Mutations in a minibinder against an acyl-CoA thioester hydrolase

The starting design is a 76-residue minibinder that lays its first strand alongside a strand of its target, an acyl-CoA thioester hydrolase from Pseudomonadota. All structures and outcomes here are computed predictions, untested by experiment.

Target sequence: MEAVPTFPEIQEAVTSDDSHPLHDFTVIYPQQVEWGDMDTFGHVNNVVYYEYSQNARIYYNRRLGLFNEKTFSVMAASSCRYLTPVAYPDTLWIGVKVKKIGNSSLVHEYTYYSTALKKVVAIGESVLVYLDKLSGQKKPIDETQKKPLQH

Starting binder sequence: SKMEDLSFYTSILMFKEGDTWYYRFKLRVEDEDGNIIYEGSTIEKENENELPYSQFRKLLKRIDKEEGGKFYYFFN

Predicted complex (target, then binder):
């Protein structure tokens, strides 16, 4: 069984300060800004933020033990609002939470906190829709998958 | 407005018409007062051999070129 990494120093920094923008997030992923993530203008390309949220969502699912071998899902919608440009070097702390649990859908919320700039630099959202692989129709989320998300 | 004073918003919406899946890609740029400086979208058929983010990146570069490179900072 693969161990899922944890970051107790991040959790401590965030939970000890009620004014920290991430204090309400129980899952926070530290995304390194890589030199190759920047565009020729010297800032993280806006599409890369979607790759960052994907990494954070995968981490979120692993932390909650959310595995479903029969799961087939599509990203029905995804959005990002960019508040402040980000440049290398930086580490973005990405808070992830489930904003809404539908019958066949999940809405994730992402808050990107720059440790170099010490502020929120972007906010994102994604909507996943679960489908039956054979029929292509919406498929209800298993109750075993919903239970960890409700806490 | 200056580049640093602009607010950028992007979105990707996947939808189905008939038996075919499509993406709607949006870009909106606002100034500090919330006025829309640019707003545009395009609809692309899903490409099973290409990630939606790759399709979106190509669209954004095309828009920047069409706008004379004025959003170069944001798209490249």
């Amino acid at each position: 069984m693969e161990a899922v990494p944890t970051f107790p120093e991040i959790q401590e920094a965030v939970t000890s300060d009620d004014s920290h923008p991430l204090h309400d997030f129980t899952v926070i992923y530290p995304q390194q800004v890589e030199w190759g993530d920047m565009d020729t203008f010297g800032h993280v390309n806006n599409v890369v933020y979607y790759e960052y949220s994907q990494n954070a969502r995968i981490y979120y699912n692993r932390r909650l033990g959310l595995f479903n071998e029969k799961t087939f899902s599509v990203m029905a919608a995804s959005s990002c609002r960019y508040l402040t440009p980000v440049a290398y070097p930086d580490t973005l702390w990405i808070g992830v939470k489930v904003k809404k649990i539908g019958n066949s859908s999940l809405v994730h919320e992402y808050t990107y906190y720059s440790t170099a700039l010490k502020k929120v630099v972007a906010i994102g959202e994604s909507v996943l829709v679960y489908l039956d692989k054979l029929s292509g129709q919406k498929k209800p989320i298993d109750e075993t998958q919903k239970k960890p998300l409700q806490h | 407005s200056k580049m640093e004073d602009l607010s950028f918003y992007t979105s990707i919406l996947m939808f189905k018409e008939g038996d075919t899946w499509y993406y709607r890609f949006k870009l909106r740029v606002e100034d500090e007062d919330g006025n829309i400086i640019y707003e545009g979208s395009t609809i692309e058929k899903e490409n099973e051999n290409e990630l939606p983010y790759s399709q979106f990146r190509k669209l954004l570069k095309r828009i920047d070129k069409e706008e004379g490179g004025k959003f170069y900072y944001f798209f490249n």

Binder residues F8, T10, I12 and M14 form backbone hydrogen bonds with target Y82, C80, S78 and A76, respectively. Target R81 is surrounded by binder S7, Y9, R28 and E30. The binder's first helix rests Y53 and F56 against target V47 and Y50, which lie in a helix, while its second helix brings Y72 and Y73 to target loop residue F41 and F74 to target N46. Below, target residues are always identified as such, and all others belong to the binder.

1. What does I12S do to the starting design? Predicted affinity decreases. On the first strand, I12 lies against target Y50 while its backbone pairs with target S78, and with serine the binder cannot be placed reliably. Serine could make the same backbone bonds, so the likely loss is nonpolar contact with the tyrosine ring. The start remains the running best.

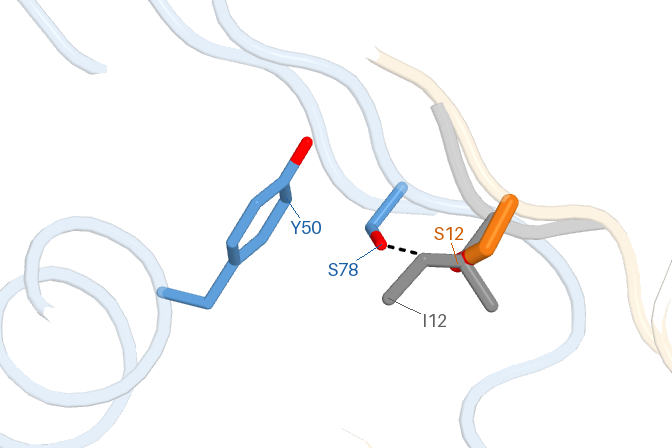
I12S beside target Y50 and S78, with the old side chain in gray, the new one in orange and target residues in blue. Dashes in these pictures mark polar contacts in a single prediction; some don't hold up in repeat predictions, and the text doesn't count them.

2. How does S7T+Y73F fare? This candidate is inferior by the score and is dropped. S7 on the first strand hydrogen-bonds to target R81, and Y73 on the second helix touches target F41, H43 and P85. One mutation adds a methyl group and the other removes a hydroxyl, but the resulting binding geometry is uncertain, and neither can be blamed alone.

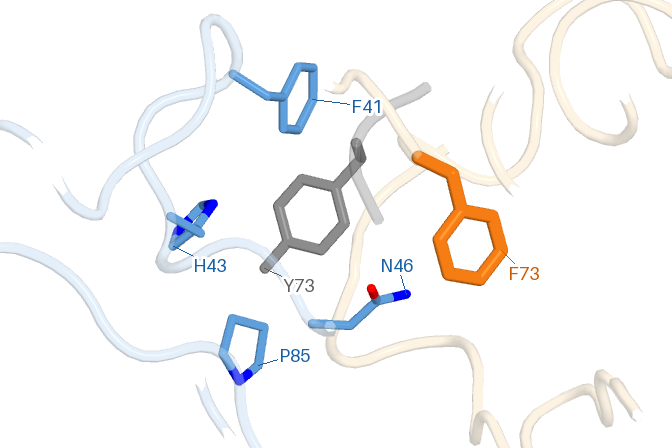
Y73F, overlaid on the earlier design's pose, with target F41, H43, N46 and P85.

3. What comes of L13M? It is predicted to be neutral, and leucine stays. Although position 13 is on the pairing strand, leucine only grazes target A76 and A77, and methionine does the same. Exchanging nonpolar side chains probably matters little where so little of either meets the target.

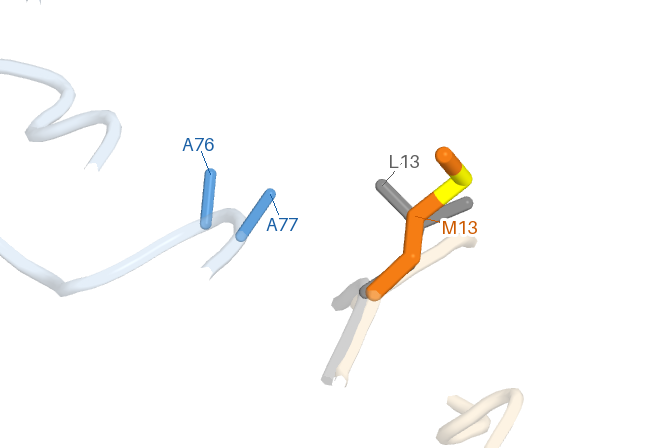
L13M next to target A76 and A77.

4. Does E30Q change anything? Predicted affinity is about the same, and the mutation is not kept. E30 reaches from the second strand to form a salt bridge with target R81, whereas the uncharged glutamine makes only marginal contact. This particular salt bridge therefore seems to contribute little.

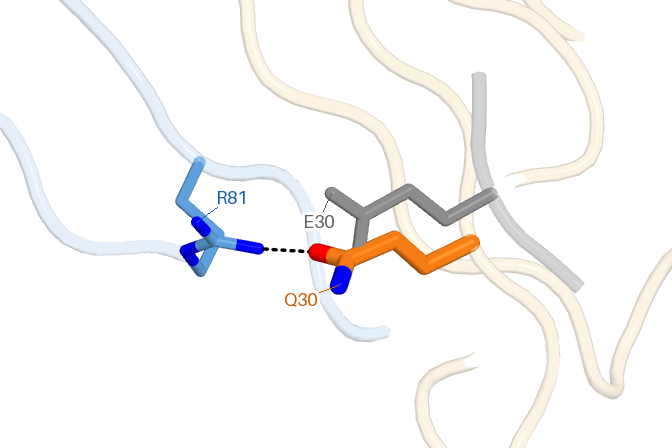
E30Q and target R81.

5. What is the effect of S11N+E30L? The pair is predicted to destabilize the complex, so the start is retained. S11 on the first strand sits against target S79, and E30 pairs with target R81; the candidate has no dependable placement to compare with these. Since glutamine is tolerated at position 30, lost charge alone is an unlikely cause. The larger asparagine, the nonpolar leucine or both could be responsible.

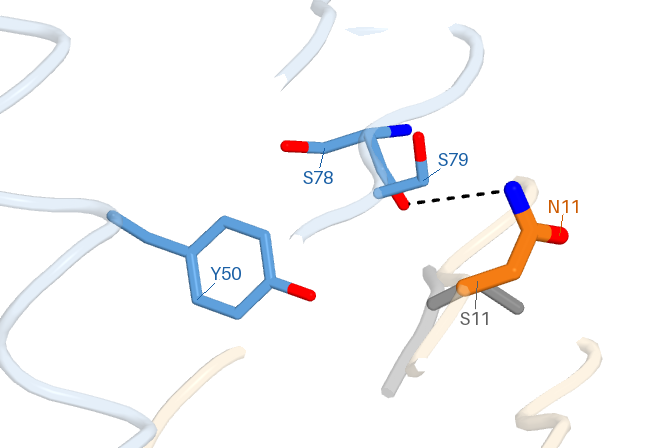
S11N with target Y50, S78 and S79.

6. How does Y53M+F74V compare with the running best? It is disfavored by the calculation and set aside. Y53 on the first helix covers target V47 and Y50, while F74 on the second leans on target N46. Removing an aromatic ring from each helix plausibly shrinks the contact surface, but the new contacts are uncertain and the two effects cannot be separated.

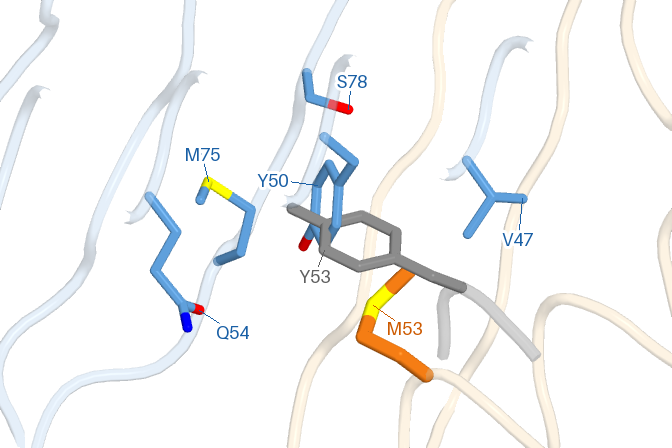
Y53M among target V47, Y50, Q54, M75 and S78.

7. What happens with T10Y? The mutation is predicted to be deleterious, and threonine stays. In the middle of the pairing strand, T10 hydrogen-bonds to target Y50 and Y82, nestles against the latter, and shares backbone bonds with target C80. The tyrosine variant finds no convincing fit. It still has a hydroxyl, but on a ring that is probably too long and bulky for this space.

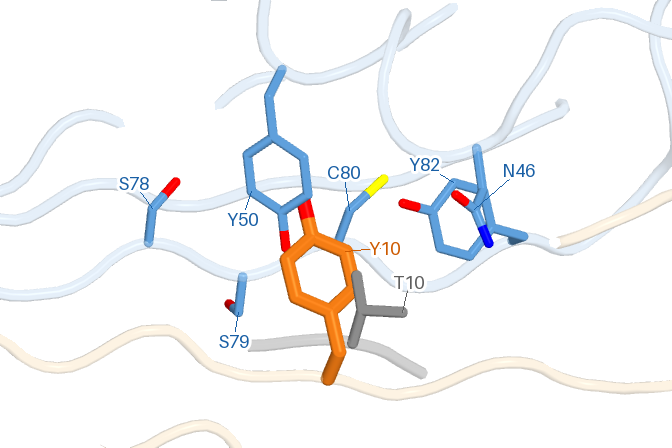
T10Y, overlaid on the earlier design's pose, with target N46, Y50, C80 and Y82 among its neighbors.

8. Where does Y9E+F75L rank? It is superior by the score and becomes the running best. Y9 on the first strand lies against target S79 and R81; glutamate keeps the arginine contact and adds a salt bridge. On the second helix, position 75 trades glancing contacts with target D39 and N45 for one with target N46. Elsewhere, F74 gains a backbone hydrogen bond to target N46, and the positive charges of binder R28 and target R81 are no longer close. Better charge pairing is a plausible explanation, although neither mutation is tested alone.

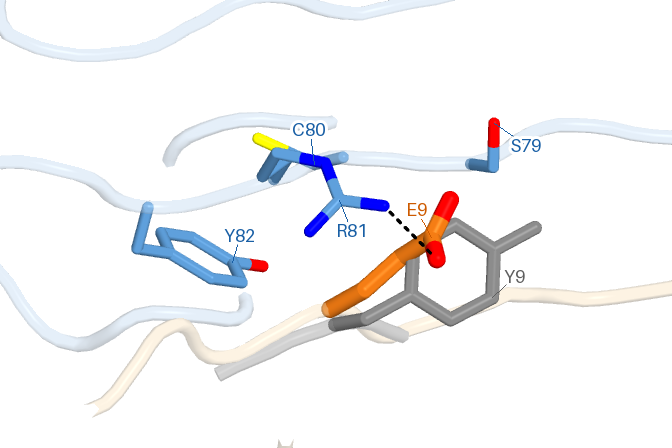
Y9E across from target S79, C80, R81 and Y82.

9. What follows from T10I? Predicted affinity decreases sharply, and the running best is unchanged. Isoleucine is branched like threonine, but it is larger and has no hydroxyl to offer target Y50 and Y82. The binder's position becomes uncertain. Together with T10Y, this suggests that the site needs a side chain both small and able to hydrogen-bond.

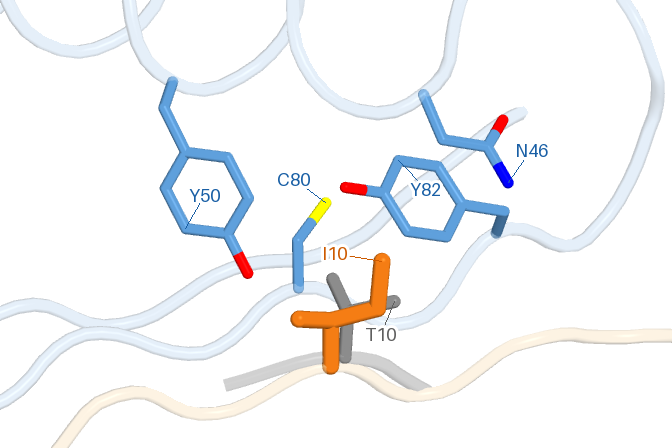
T10I with target N46, Y50, C80 and Y82.

10. How does the complex respond to S7V? The calculation favors this mutation, which is carried forward. Near the beginning of the first strand, serine's hydrogen bond to target R81 gives way to valine packing against the same residue. Arginine has a hydrocarbon stem as well as a charged tip, and with E9 and E30 serving the charge, a nonpolar neighbor may be more useful. The gain comes despite lost packing between L13 and target A77 and between Y53 and target E51.

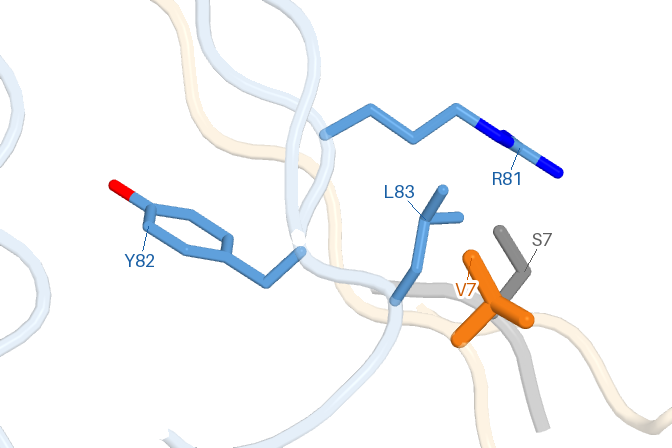
S7V near target R81, Y82 and L83.

11. Does L13V make a difference? The candidate is about level with the running best by the score, so leucine remains. Valine brushes target A76 and A77 as lightly as leucine does. With three nonpolar residues performing alike, side-chain shape appears unimportant here.

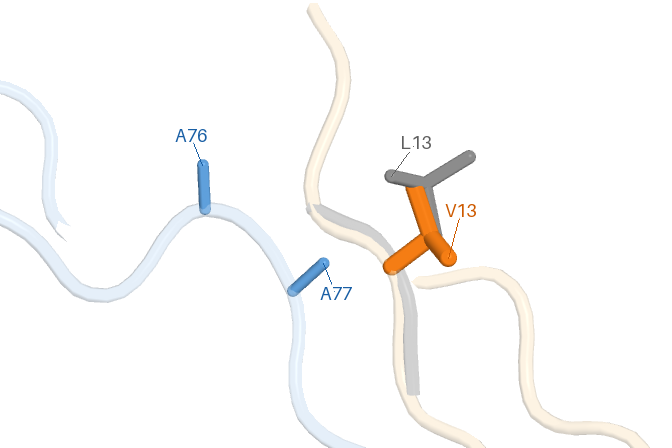
L13V next to target A76 and A77.

12. What does E9L bring? It is predicted to be strongly deleterious and is discarded. E9 both touches target R81 and pairs with its charge, which leucine cannot do, and no reliable binding arrangement emerges. The result supports a role for this salt bridge. Charge may not be everything, however, since the starting design docks with tyrosine here, whose flat ring may suit arginine better than leucine does.

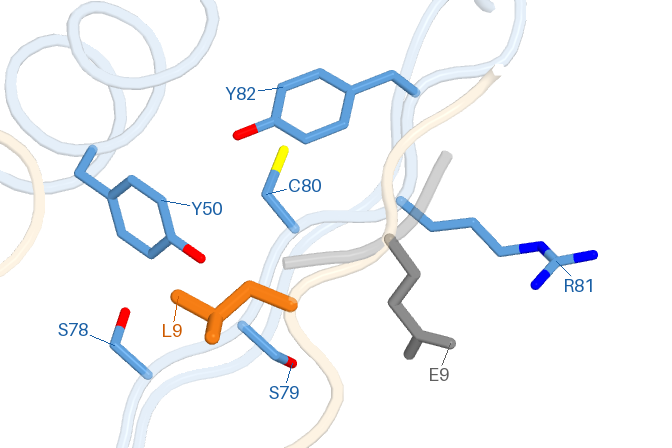
E9L, overlaid on the earlier design's pose, with target Y50 and the target strand from S78 to Y82.

13. How does F56L turn out? It is predicted to stabilize the complex and joins the running best. Just before this change, F56 on the first helix rests only on target Y50. Leucine contacts both target V47 and Y50, and nearby Y53 regains its contact with target E51. The smaller nonpolar side chain may let the binder and target helices settle together more closely.

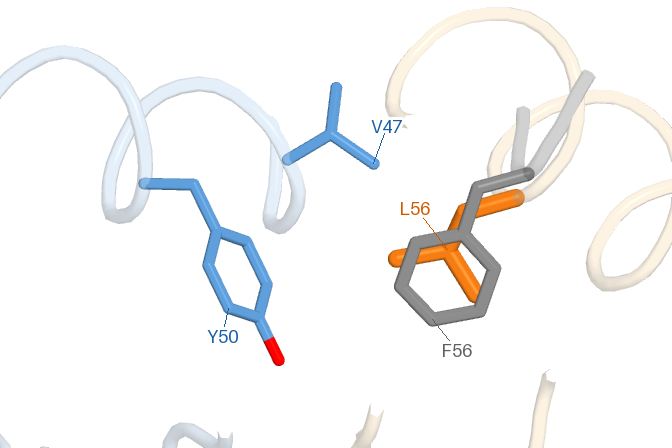
F56L facing target V47 and Y50.

14. What is the result of M14R? Predicted affinity increases, and arginine is kept. At this end of the pairing strand, both residues form backbone hydrogen bonds with target A76 and lie against it. Arginine gains no salt bridge, so the contacts do not explain the improvement.

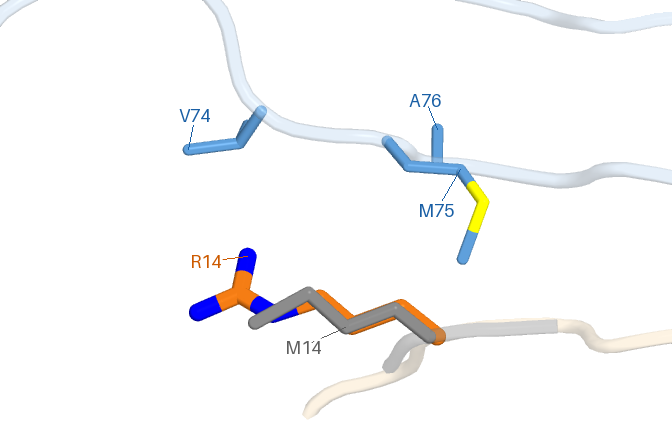
M14R beside target V74, M75 and A76.

15. What does T10Y do in the present running best? It is heavily disfavored by the calculation and is not adopted. T10 still makes its hydrogen bonds to target Y50, C80 and Y82, and tyrosine again leaves the binder without a well-defined position. The mutations accumulated elsewhere apparently make no room for a ring here.

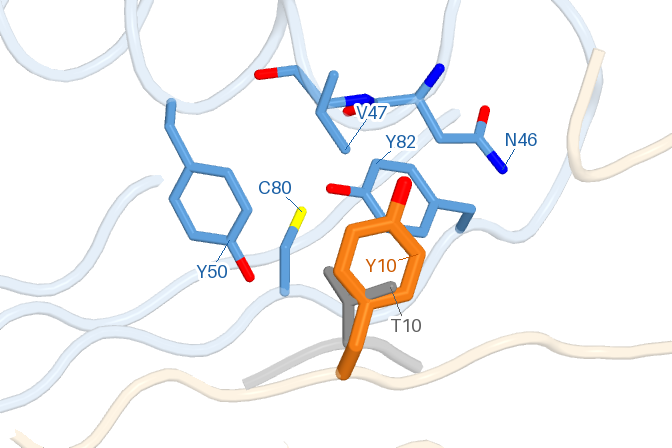
T10Y with target N46, V47, Y50, C80 and Y82.

16. How does L59A compare? It is predicted to be beneficial and gives a new running best. Neither leucine nor alanine at this position in the first helix makes lasting contact with the target. An indirect effect on how the helix sits is possible, but the contacts offer no explanation.

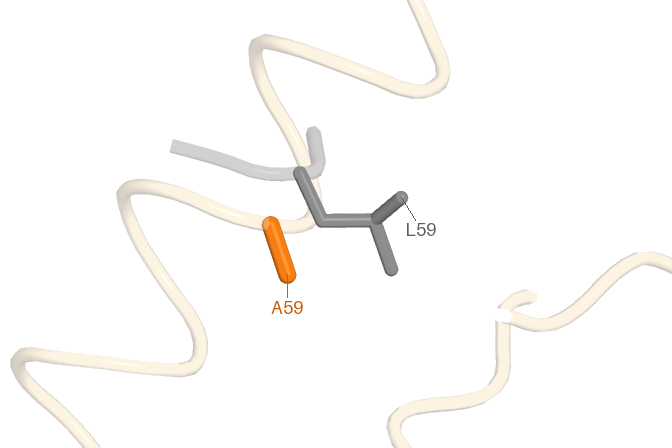
L59A, with no target residue close enough to be drawn.

The best design overall is S7V+Y9E+M14R+F56L+L59A+F75L. It is far superior to the start by the score, and its interface is predicted with confidence.

Final binder sequence: SKMEDLVFETSILRFKEGDTWYYRFKLRVEDEDGNIIYEGSTIEKENENELPYSQLRKALKRIDKEEGGKFYYFLN

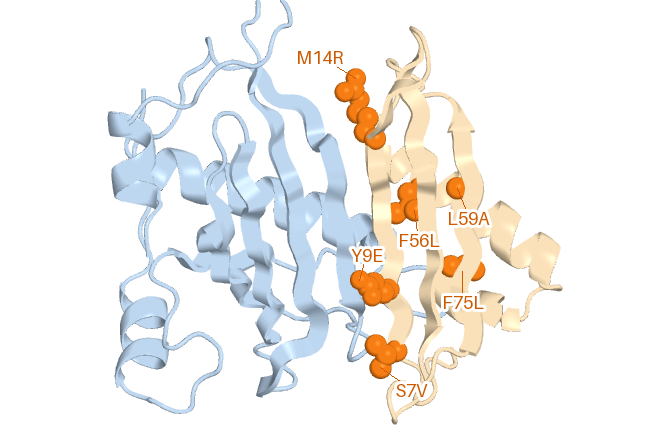
The whole final complex, with the target in pale blue, the binder in pale orange and side chains that differ from the start as orange spheres.

The predictions favor a binder that pairs its backbone at positions 8, 10, 12 and 14 with the target strand from A76 to Y82. Along that strand they favor a small hydrogen-bonding threonine at 10, by target Y50 and Y82, and a nonpolar isoleucine at 12 against target Y50. Target R81 is best served by glutamate at 9 for its charge and valine at 7 for packing, while the charge at 30 appears dispensable in the starting design. Position 13 accepts several nonpolar residues. Arginine at 14 and alanine at 59 are preferred for reasons that remain unclear.

Beside the strand, the predictions favor leucine at 56 against target V47 and Y50, with aromatic residues retained at 53 and 72 to 74 to cover target Y50, F41 and N46. The changes to avoid are a bulky or purely nonpolar residue at 10, serine at 12 and leucine at 9. S7T+Y73F, S11N+E30L and Y53M+F74V are also disfavored, though that evidence applies only to the pairs.